# Fitting a nanobody to a response regulator

The surface this nanobody covers is a patch of helices and loops, where aromatic and aliphatic side chains lie beside hydroxyl groups and exposed backbone. It belongs to a response regulator transcription factor from Actinomycetes, possibly a single domain of that protein.

Target sequence: MHVQSEAVSRPALVVGDLTLDQRTREVRRAGVEIKLSPTEFELLRLLMHHPGRVLSKARILNRVWAYDFGGQGNVVELYISYLRRKVDARRQPMIHTVRGVGYTIRPAG

Starting nanobody: QLQLVESGGGLVQAGGSMRLSCAASRNVANDLLGWHRQAPGKQRELVAKILRTSTYYADSVKGRFTISRDNTKNTVYLQMNSLKVEDTAVYYCAAADLEERKNYWGQGTQVTVSS

Modelled complex:
């Protein structure tokens, strides 16, 4: 019988005051629930798996939409804008553009 | 579920112009819309696409073709000017539903450019 490690698989991702529960799909900023579309949720989850890291548009597109016809251009920019309107609305921003490189999420402040 | 119906194809002389239309069965304001074409013996290729106000054109048609849309009519257009024989193809309207992450295609309309 193996002793269970005290580290339990975490269903929740946390960046600053933003939490995303991968099991229930509940998202909260500063304790307030944020309703995301299924695709917005997947985009946020991807960013929160890589806090502080800059993900390129191409990597985001491939990971969230999988490559198909028309999945190019400004799809990522559009969905980042949707996330900002919900996650960063009336709060200090957590989602940042790194011009010429891509997008990142990090704690506010 | 989305249906796309193309119209406006036909026979045109080289140097001429033609406008294709694609009517969508639902609001497509948030969809990635495009035109593809397939010439005999060739693979289907992207011609133009539009997402909101952002457009893209294949190099072979840049400056000659213009994609546009009218969201009140759920219709996307392809204005084709200075047509060449090599533009002869079946033209397909396409839409990508970015929330479903699913693609839809029309049945195609033939464009034949004669010299």
């Amino acid at each position: 019988m193996h002793v269970q490690s005290e580290a339990v698989s975490r269903p929740a991702l946390v960046v600053g005051d933003l939490t995303l529960d991968q099991r229930t799909r509940e998202v909260r900023r500063a304790g307030v629930e944020i309703k995301l579309s299924p695709t917005e949720f997947e985009l946020l989850r991807l960013l929160m798996h890589h806090p502080g890291r800059v993900l390129s548009k191409a990597r985001i597109l491939n990971r969230v939409w999988a490559y198909d016809f028309g999945g190019q251009g400004n799809v990522v920019e559009l969905y980042i804008s949707y996330l900002r309107r919900k996650v960063d609305a009336r709060r200090q921003p957590m989602i940042h553009t790194v011009r010429g490189v891509g997008y990142t999420i990090r704690p506010a402040g | 579920q989305l249906q796309l119906v193309e119209s406006g194809g036909g026979l045109v002389q080289a140097g001429g112009s033609m406008r294709l239309s694609c009517a969508a069965s639902r609001n497509v304001a948030n969809d990635l819309l495009g035109w593809h074409r397939q010439a005999p013996g060739k693979q289907r290729e992207l011609v133009a696409k539009i997402l909101r106000t952002s457009t893209y054109y294949a190099d072979s048609v840049k400056g000659r073709f213009t994609i546009s849309r009218d969201n009140t009519k759920n219709t996307v257009y392809l204005q084709m000017n200075s047509l060449k024989v090599e533009d002869t193809a079946v033209y397909y309207c396409a839409a990508a539903d970015l929330e479903e992450r699913k693609n839809y295609w029309g049945q195609g309309t033939q464009v034949t450019v004669s010299s």

Every structure and every effect on binding described here is computed, not measured. Residues are numbered sequentially along each chain, without an antibody numbering scheme. Each round makes a mutation in the best nanobody so far, the incumbent, and is judged against it.

## CDR3 and the target's hydroxyl groups

Binder E99 hydrogen-bonds to target S37, T39 and Y79, engages the backbone of T39 and rests against the ring of Y79. What does E99->T do? The modelled interaction gets far weaker, and no reliable pose emerges. Threonine is probably too short to span these partners, and it lacks the charge that makes glutamate a strong acceptor.

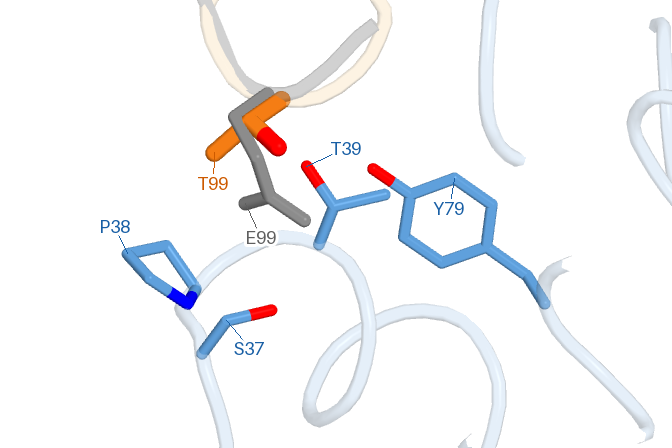
E99->T, laid onto the earlier pose near target S37, T39 and Y79, with the old side chain gray, the new one orange and target residues blue. In every panel, a dashed line is a polar contact in that particular model; the text counts only contacts that most of the models share.

How does E99->V fare among the same hydroxyl groups? Computed binding goes down sharply. The binder cannot be placed with confidence, but valine's side chain has no way to replace glutamate's hydrogen bonds.

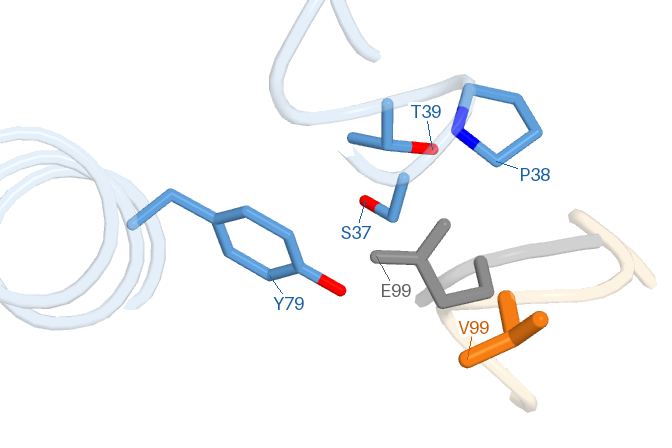
E99->V, overlaid on the earlier pose beside target S37, T39 and Y79.

## Across the helical face

In CDR2, binder R52 leans on target L78. What happens when R52->L sets leucine beside leucine? The variant is predicted to bind worse, with an uncertain pose. Arginine may offer reach or a polar tip that matters beyond simple packing.

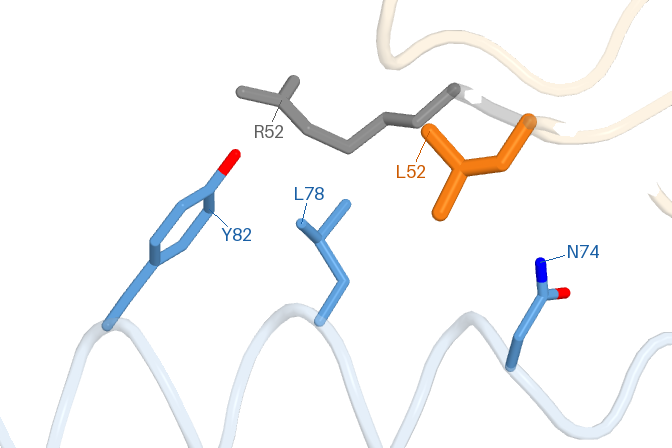
R52->L with target N74, L78 and Y82.

Binder L98 nestles against target V75 and Y79, while its backbone hydrogen-bonds to T39 and W65. What follows from L98->V? The modelled interaction gets much weaker. No dependable structure results, though a shorter side chain plausibly leaves this hydrophobic spot underfilled.

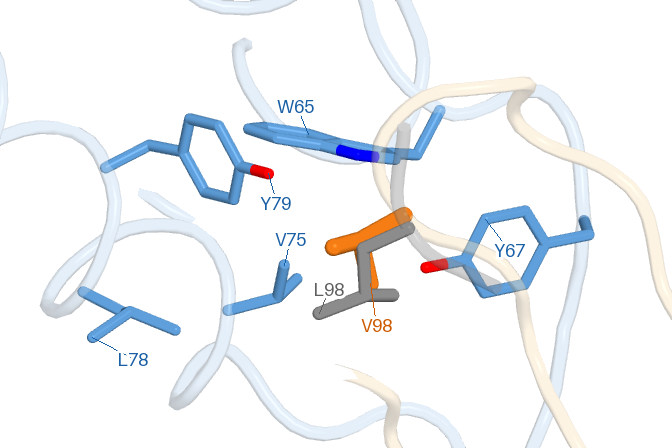
L98->V among target W65, V75 and Y79.

And L98->I, which offers target V75 and Y79 the same volume in another shape? It is predicted to be harmful, though less so than valine. The pose is unresolved, but both replacements branch next to the backbone, which suggests that shape matters along with size.

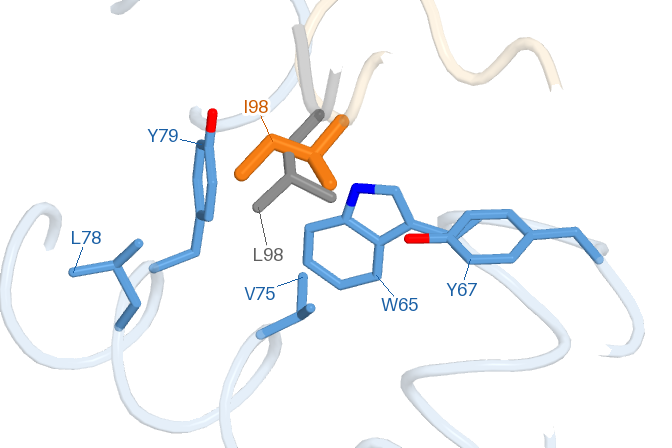
L98->I among target W65, V75 and Y79.

Binder R101 hydrogen-bonds to the backbone of target V64 and lies against W65. Where does R101->W lead? Computed binding drops steeply, leaving no trustworthy pose. A rigid indole probably cannot mimic a flexible chain that packs along its length and donates a hydrogen bond at its end.

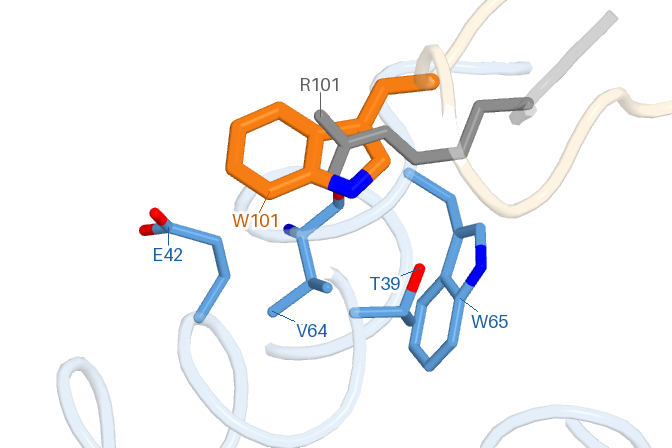
R101->W beside target T39, E42, V64 and W65.

Binder L51 touches target N74, V75 and L78. How is L51->M received? This variant is predicted to bind worse, and its placement is unclear. Methionine is still hydrophobic, so the loss may reflect its greater flexibility or unbranched shape.

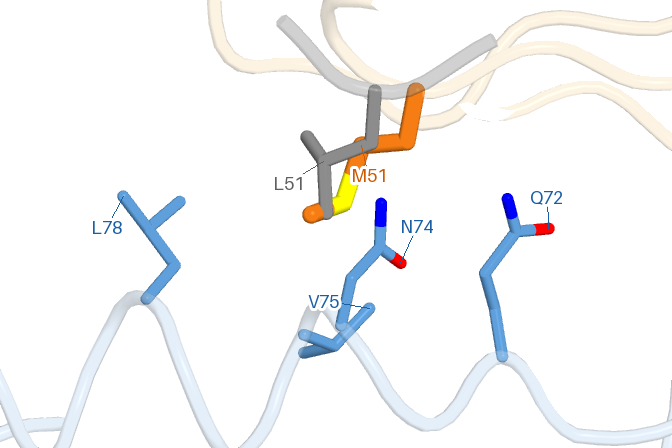
L51->M facing target N74, V75 and L78.

Back at the hydrogen bonds to target S37, T39 and Y79, what comes of E99->S? The modelled interaction is far weaker, without a settled pose. As with threonine, a short neutral hydroxyl seems a poor substitute for a carboxylate.

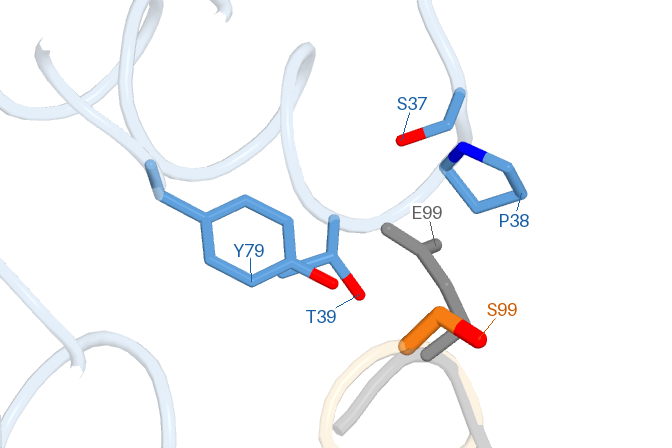
E99->S, superimposed on the earlier pose near target S37, T39 and Y79.

Binder L51 has both a polar neighbour on the target, N74, and nonpolar ones, V75 and L78. What about L51->N? Computed binding goes down a long way, further than with methionine. There is no firm pose to inspect, but the comparison suggests that the nonpolar neighbours set the preference.

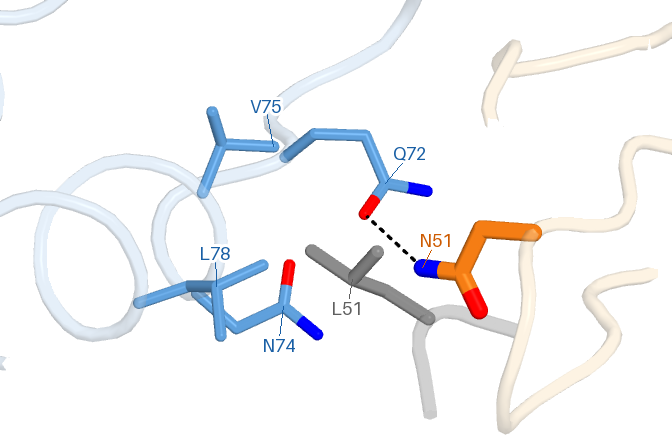
L51->N facing target N74, V75 and L78.

In CDR1, binder L32 only grazes target F69, Q72 and V75. What does the larger side chain of L32->F bring? It is predicted to be harmful, and the binding geometry becomes doubtful. Light contact need not mean there is room for a ring.

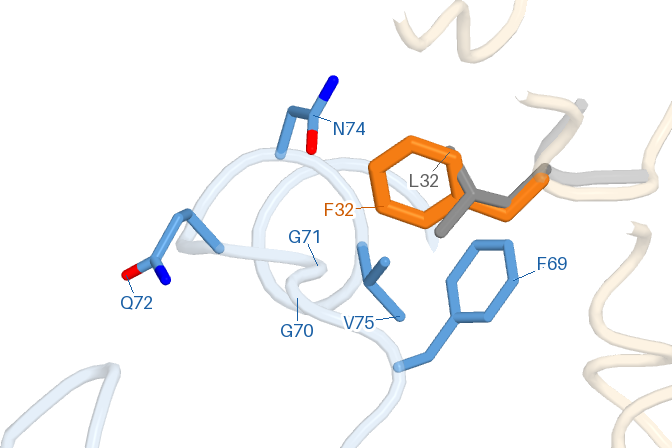
L32->F near target F69, Q72 and V75.

What if R52->G removes the side chain that meets target L78? The design is predicted to bind much worse and finds no convincing pose. Glycine gives up packing that leucine could partly supply, and it may also loosen CDR2.

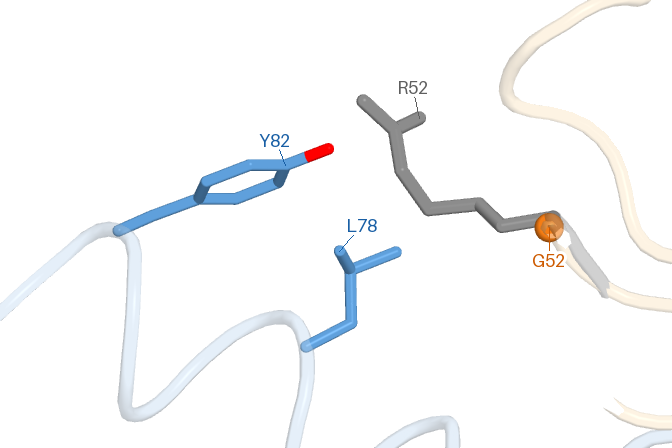
R52->G, laid onto the earlier pose beside target L78 and Y82.

Besides its hydrogen bonds, binder E99 contacts the ring of target Y79. How does an aromatic residue do there, in E99->F? The modelled interaction weakens greatly, with no clear pose. Any ring packing apparently fails to repay the lost polar network, and the starting design remains the incumbent.

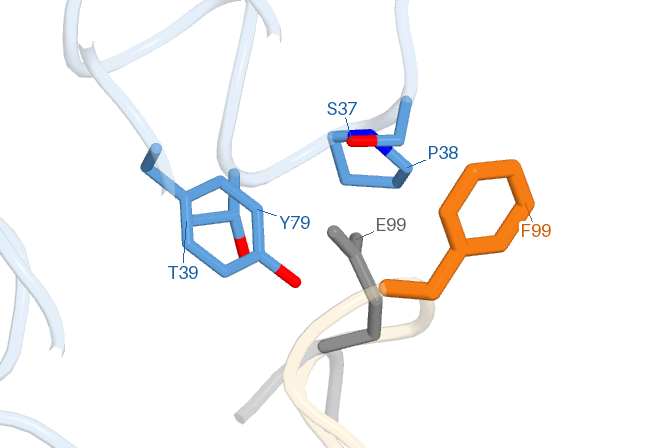
E99->F with target S37, T39 and Y79.

## The target's glycine-rich loop and the rim

Binder K49, in CDR2, rests against target Q72. What is the effect of K49->S? Computed binding goes up, and this variant becomes the incumbent. S49 hydrogen-bonds to target Q72, while binder L32 gains contact with target Y67 and binder R101 bonds to target T39. The smaller residue may let the surfaces settle closer.

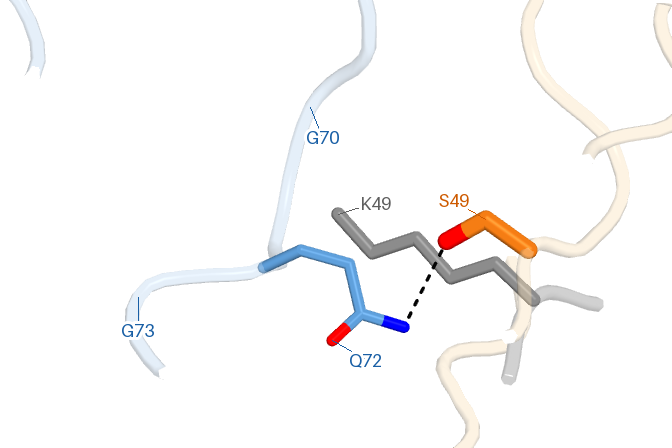
K49->S beside target G70, Q72 and G73.

Binder N30, in CDR1, just brushes target Y82. Does N30->L change anything? It is predicted to be harmless but brings no gain, so it is not kept. Leucine makes the same glancing contact, probably too peripheral for its chemistry to count.

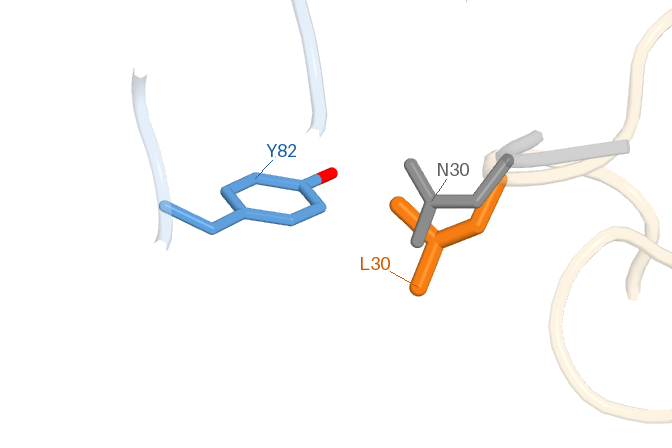
N30->L near target Y82.

Binder N103, in CDR3, hydrogen-bonds to target D68. What does a positive charge do here, through N103->K? Computed binding stays about level, and the incumbent stands. K103 lies against target Y67 instead of pairing with D68. Binder Y56 gains contact with target Q72, but binder L32 leaves target Y67, and binder H36 and A94 leave target F69. The gains and losses may cancel.

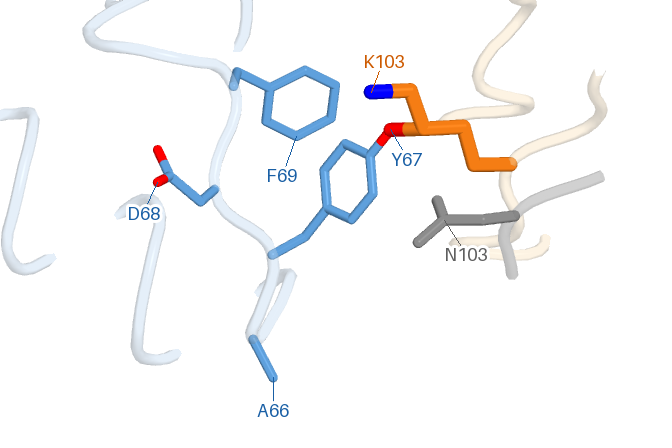
N103->K with target Y67, D68 and F69.

Binder Y56, in CDR2, sits against target G71. How does Y56->E turn out? The modelled interaction gets stronger, and the mutation is carried forward with S49. E56 hydrogen-bonds to the backbone of target G73, and binder H36 to that of target F69. These bonds apparently outweigh the losses: binder L32's packing and S49's bond at target Q72, and binder W105's contact with target F69. Glycines leave their backbone accessible, which may suit a carboxylate.

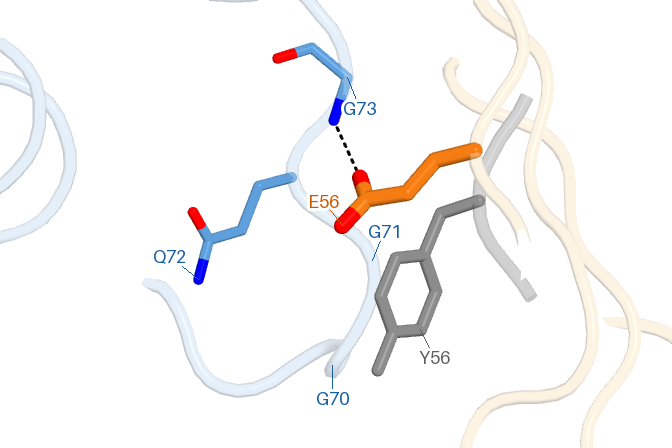
Y56->E along target G70, G71, Q72 and G73.

## CDR3 and the target's aromatic residues

Binder A96 touches target F69. What happens with A96->L? It is predicted to be helpful and joins the incumbent. L96 reaches target W65 and Y67, probably covering aromatic surface that alanine cannot. Binder L32 and S49 recover their contacts with target Q72, and binder R101 settles against target T39. Meanwhile binder L32 leaves target F69, and the backbone bonds gained in the previous round disappear, so those particular bonds seem dispensable.

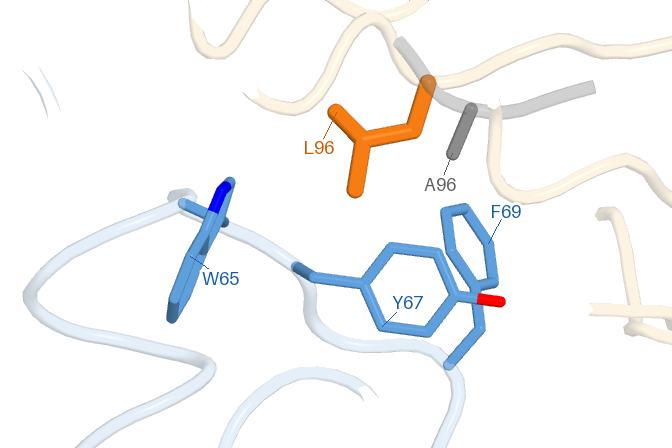
A96->L among target W65, Y67 and F69.

Binder L98 still lies against target V75 and Y79, with backbone bonds to T39 and W65. How does L98->I fare in this incumbent? Computed binding goes down, so leucine stays. I98 keeps those contacts and adds packing against target W65; binder R44 meets target F69, and binder N103 bonds to the backbone of target W65. Binder L96, however, loses target Y67. The contacts alone do not explain the decline, though isoleucine's branching may strain the loop.

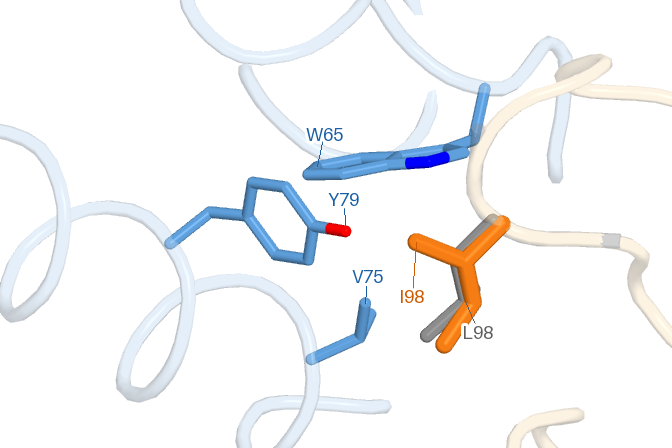
L98->I beside target W65, V75 and Y79.

Binder E99 now bonds to target S37, Y79 and the backbone of T39, and still leans on Y79. What does E99->S do in this setting? The variant is predicted to bind worse and is set aside. S99 retains only the bond from its own backbone to target T39, supporting the idea that glutamate's reach and charge sustain the network.

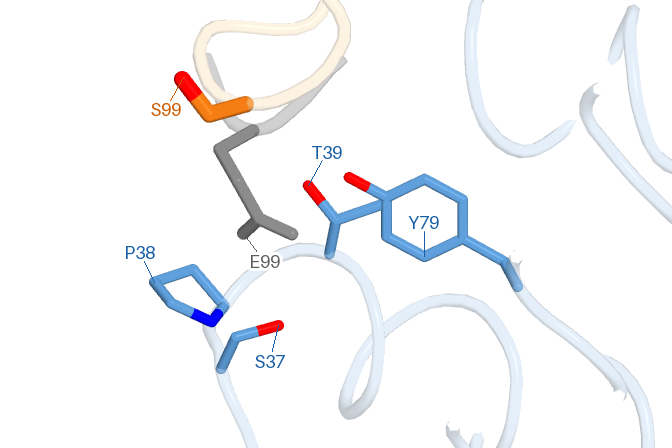
E99->S beside target S37, T39 and Y79.

## What this surface asks of a binder

The best design carries K49->S, Y56->E and A96->L, and is predicted to bind far better than the start, with a confidently modelled interface.

Final nanobody: QLQLVESGGGLVQAGGSMRLSCAASRNVANDLLGWHRQAPGKQRELVASILRTSTEYADSVKGRFTISRDNTKNTVYLQMNSLKVEDTAVYYCAALDLEERKNYWGQGTQVTVSS

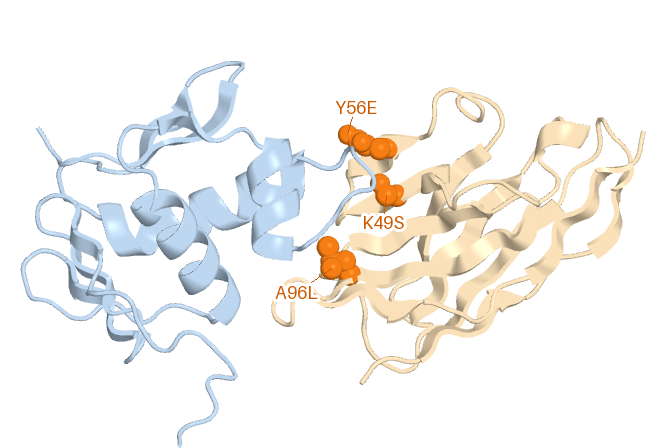
The final complex, with the target pale blue, the binder pale orange and side chains that differ from the start as orange spheres.

The predictions favor a CDR3 anchored by glutamate at 99, facing target S37, T39 and Y79, and leucine at 98, against target V75 and Y79. Beside them they favor arginine at 101, along target V64 and W65, and leucine over alanine at 96, covering target W65 and Y67.

In CDR2 they favor leucine at 51, against target N74 and V75, and arginine at 52, which in the final model touches target L78 and hydrogen-bonds to Y82. Serine at 49 and glutamate at 56 supply polar partners for the side chain and backbone of target Q72. Binder L32 and the framework residues H36, L46 and W105 complete the packing around that loop.

The predictions disfavor short or nonpolar replacements at binder position 99, branching next to the backbone at 98, methionine or asparagine at 51, leucine or glycine at 52, and the aromatic rings tried at 32 and 101. Positions 30 and 103 appear more tolerant, although each is tested with only one alternative.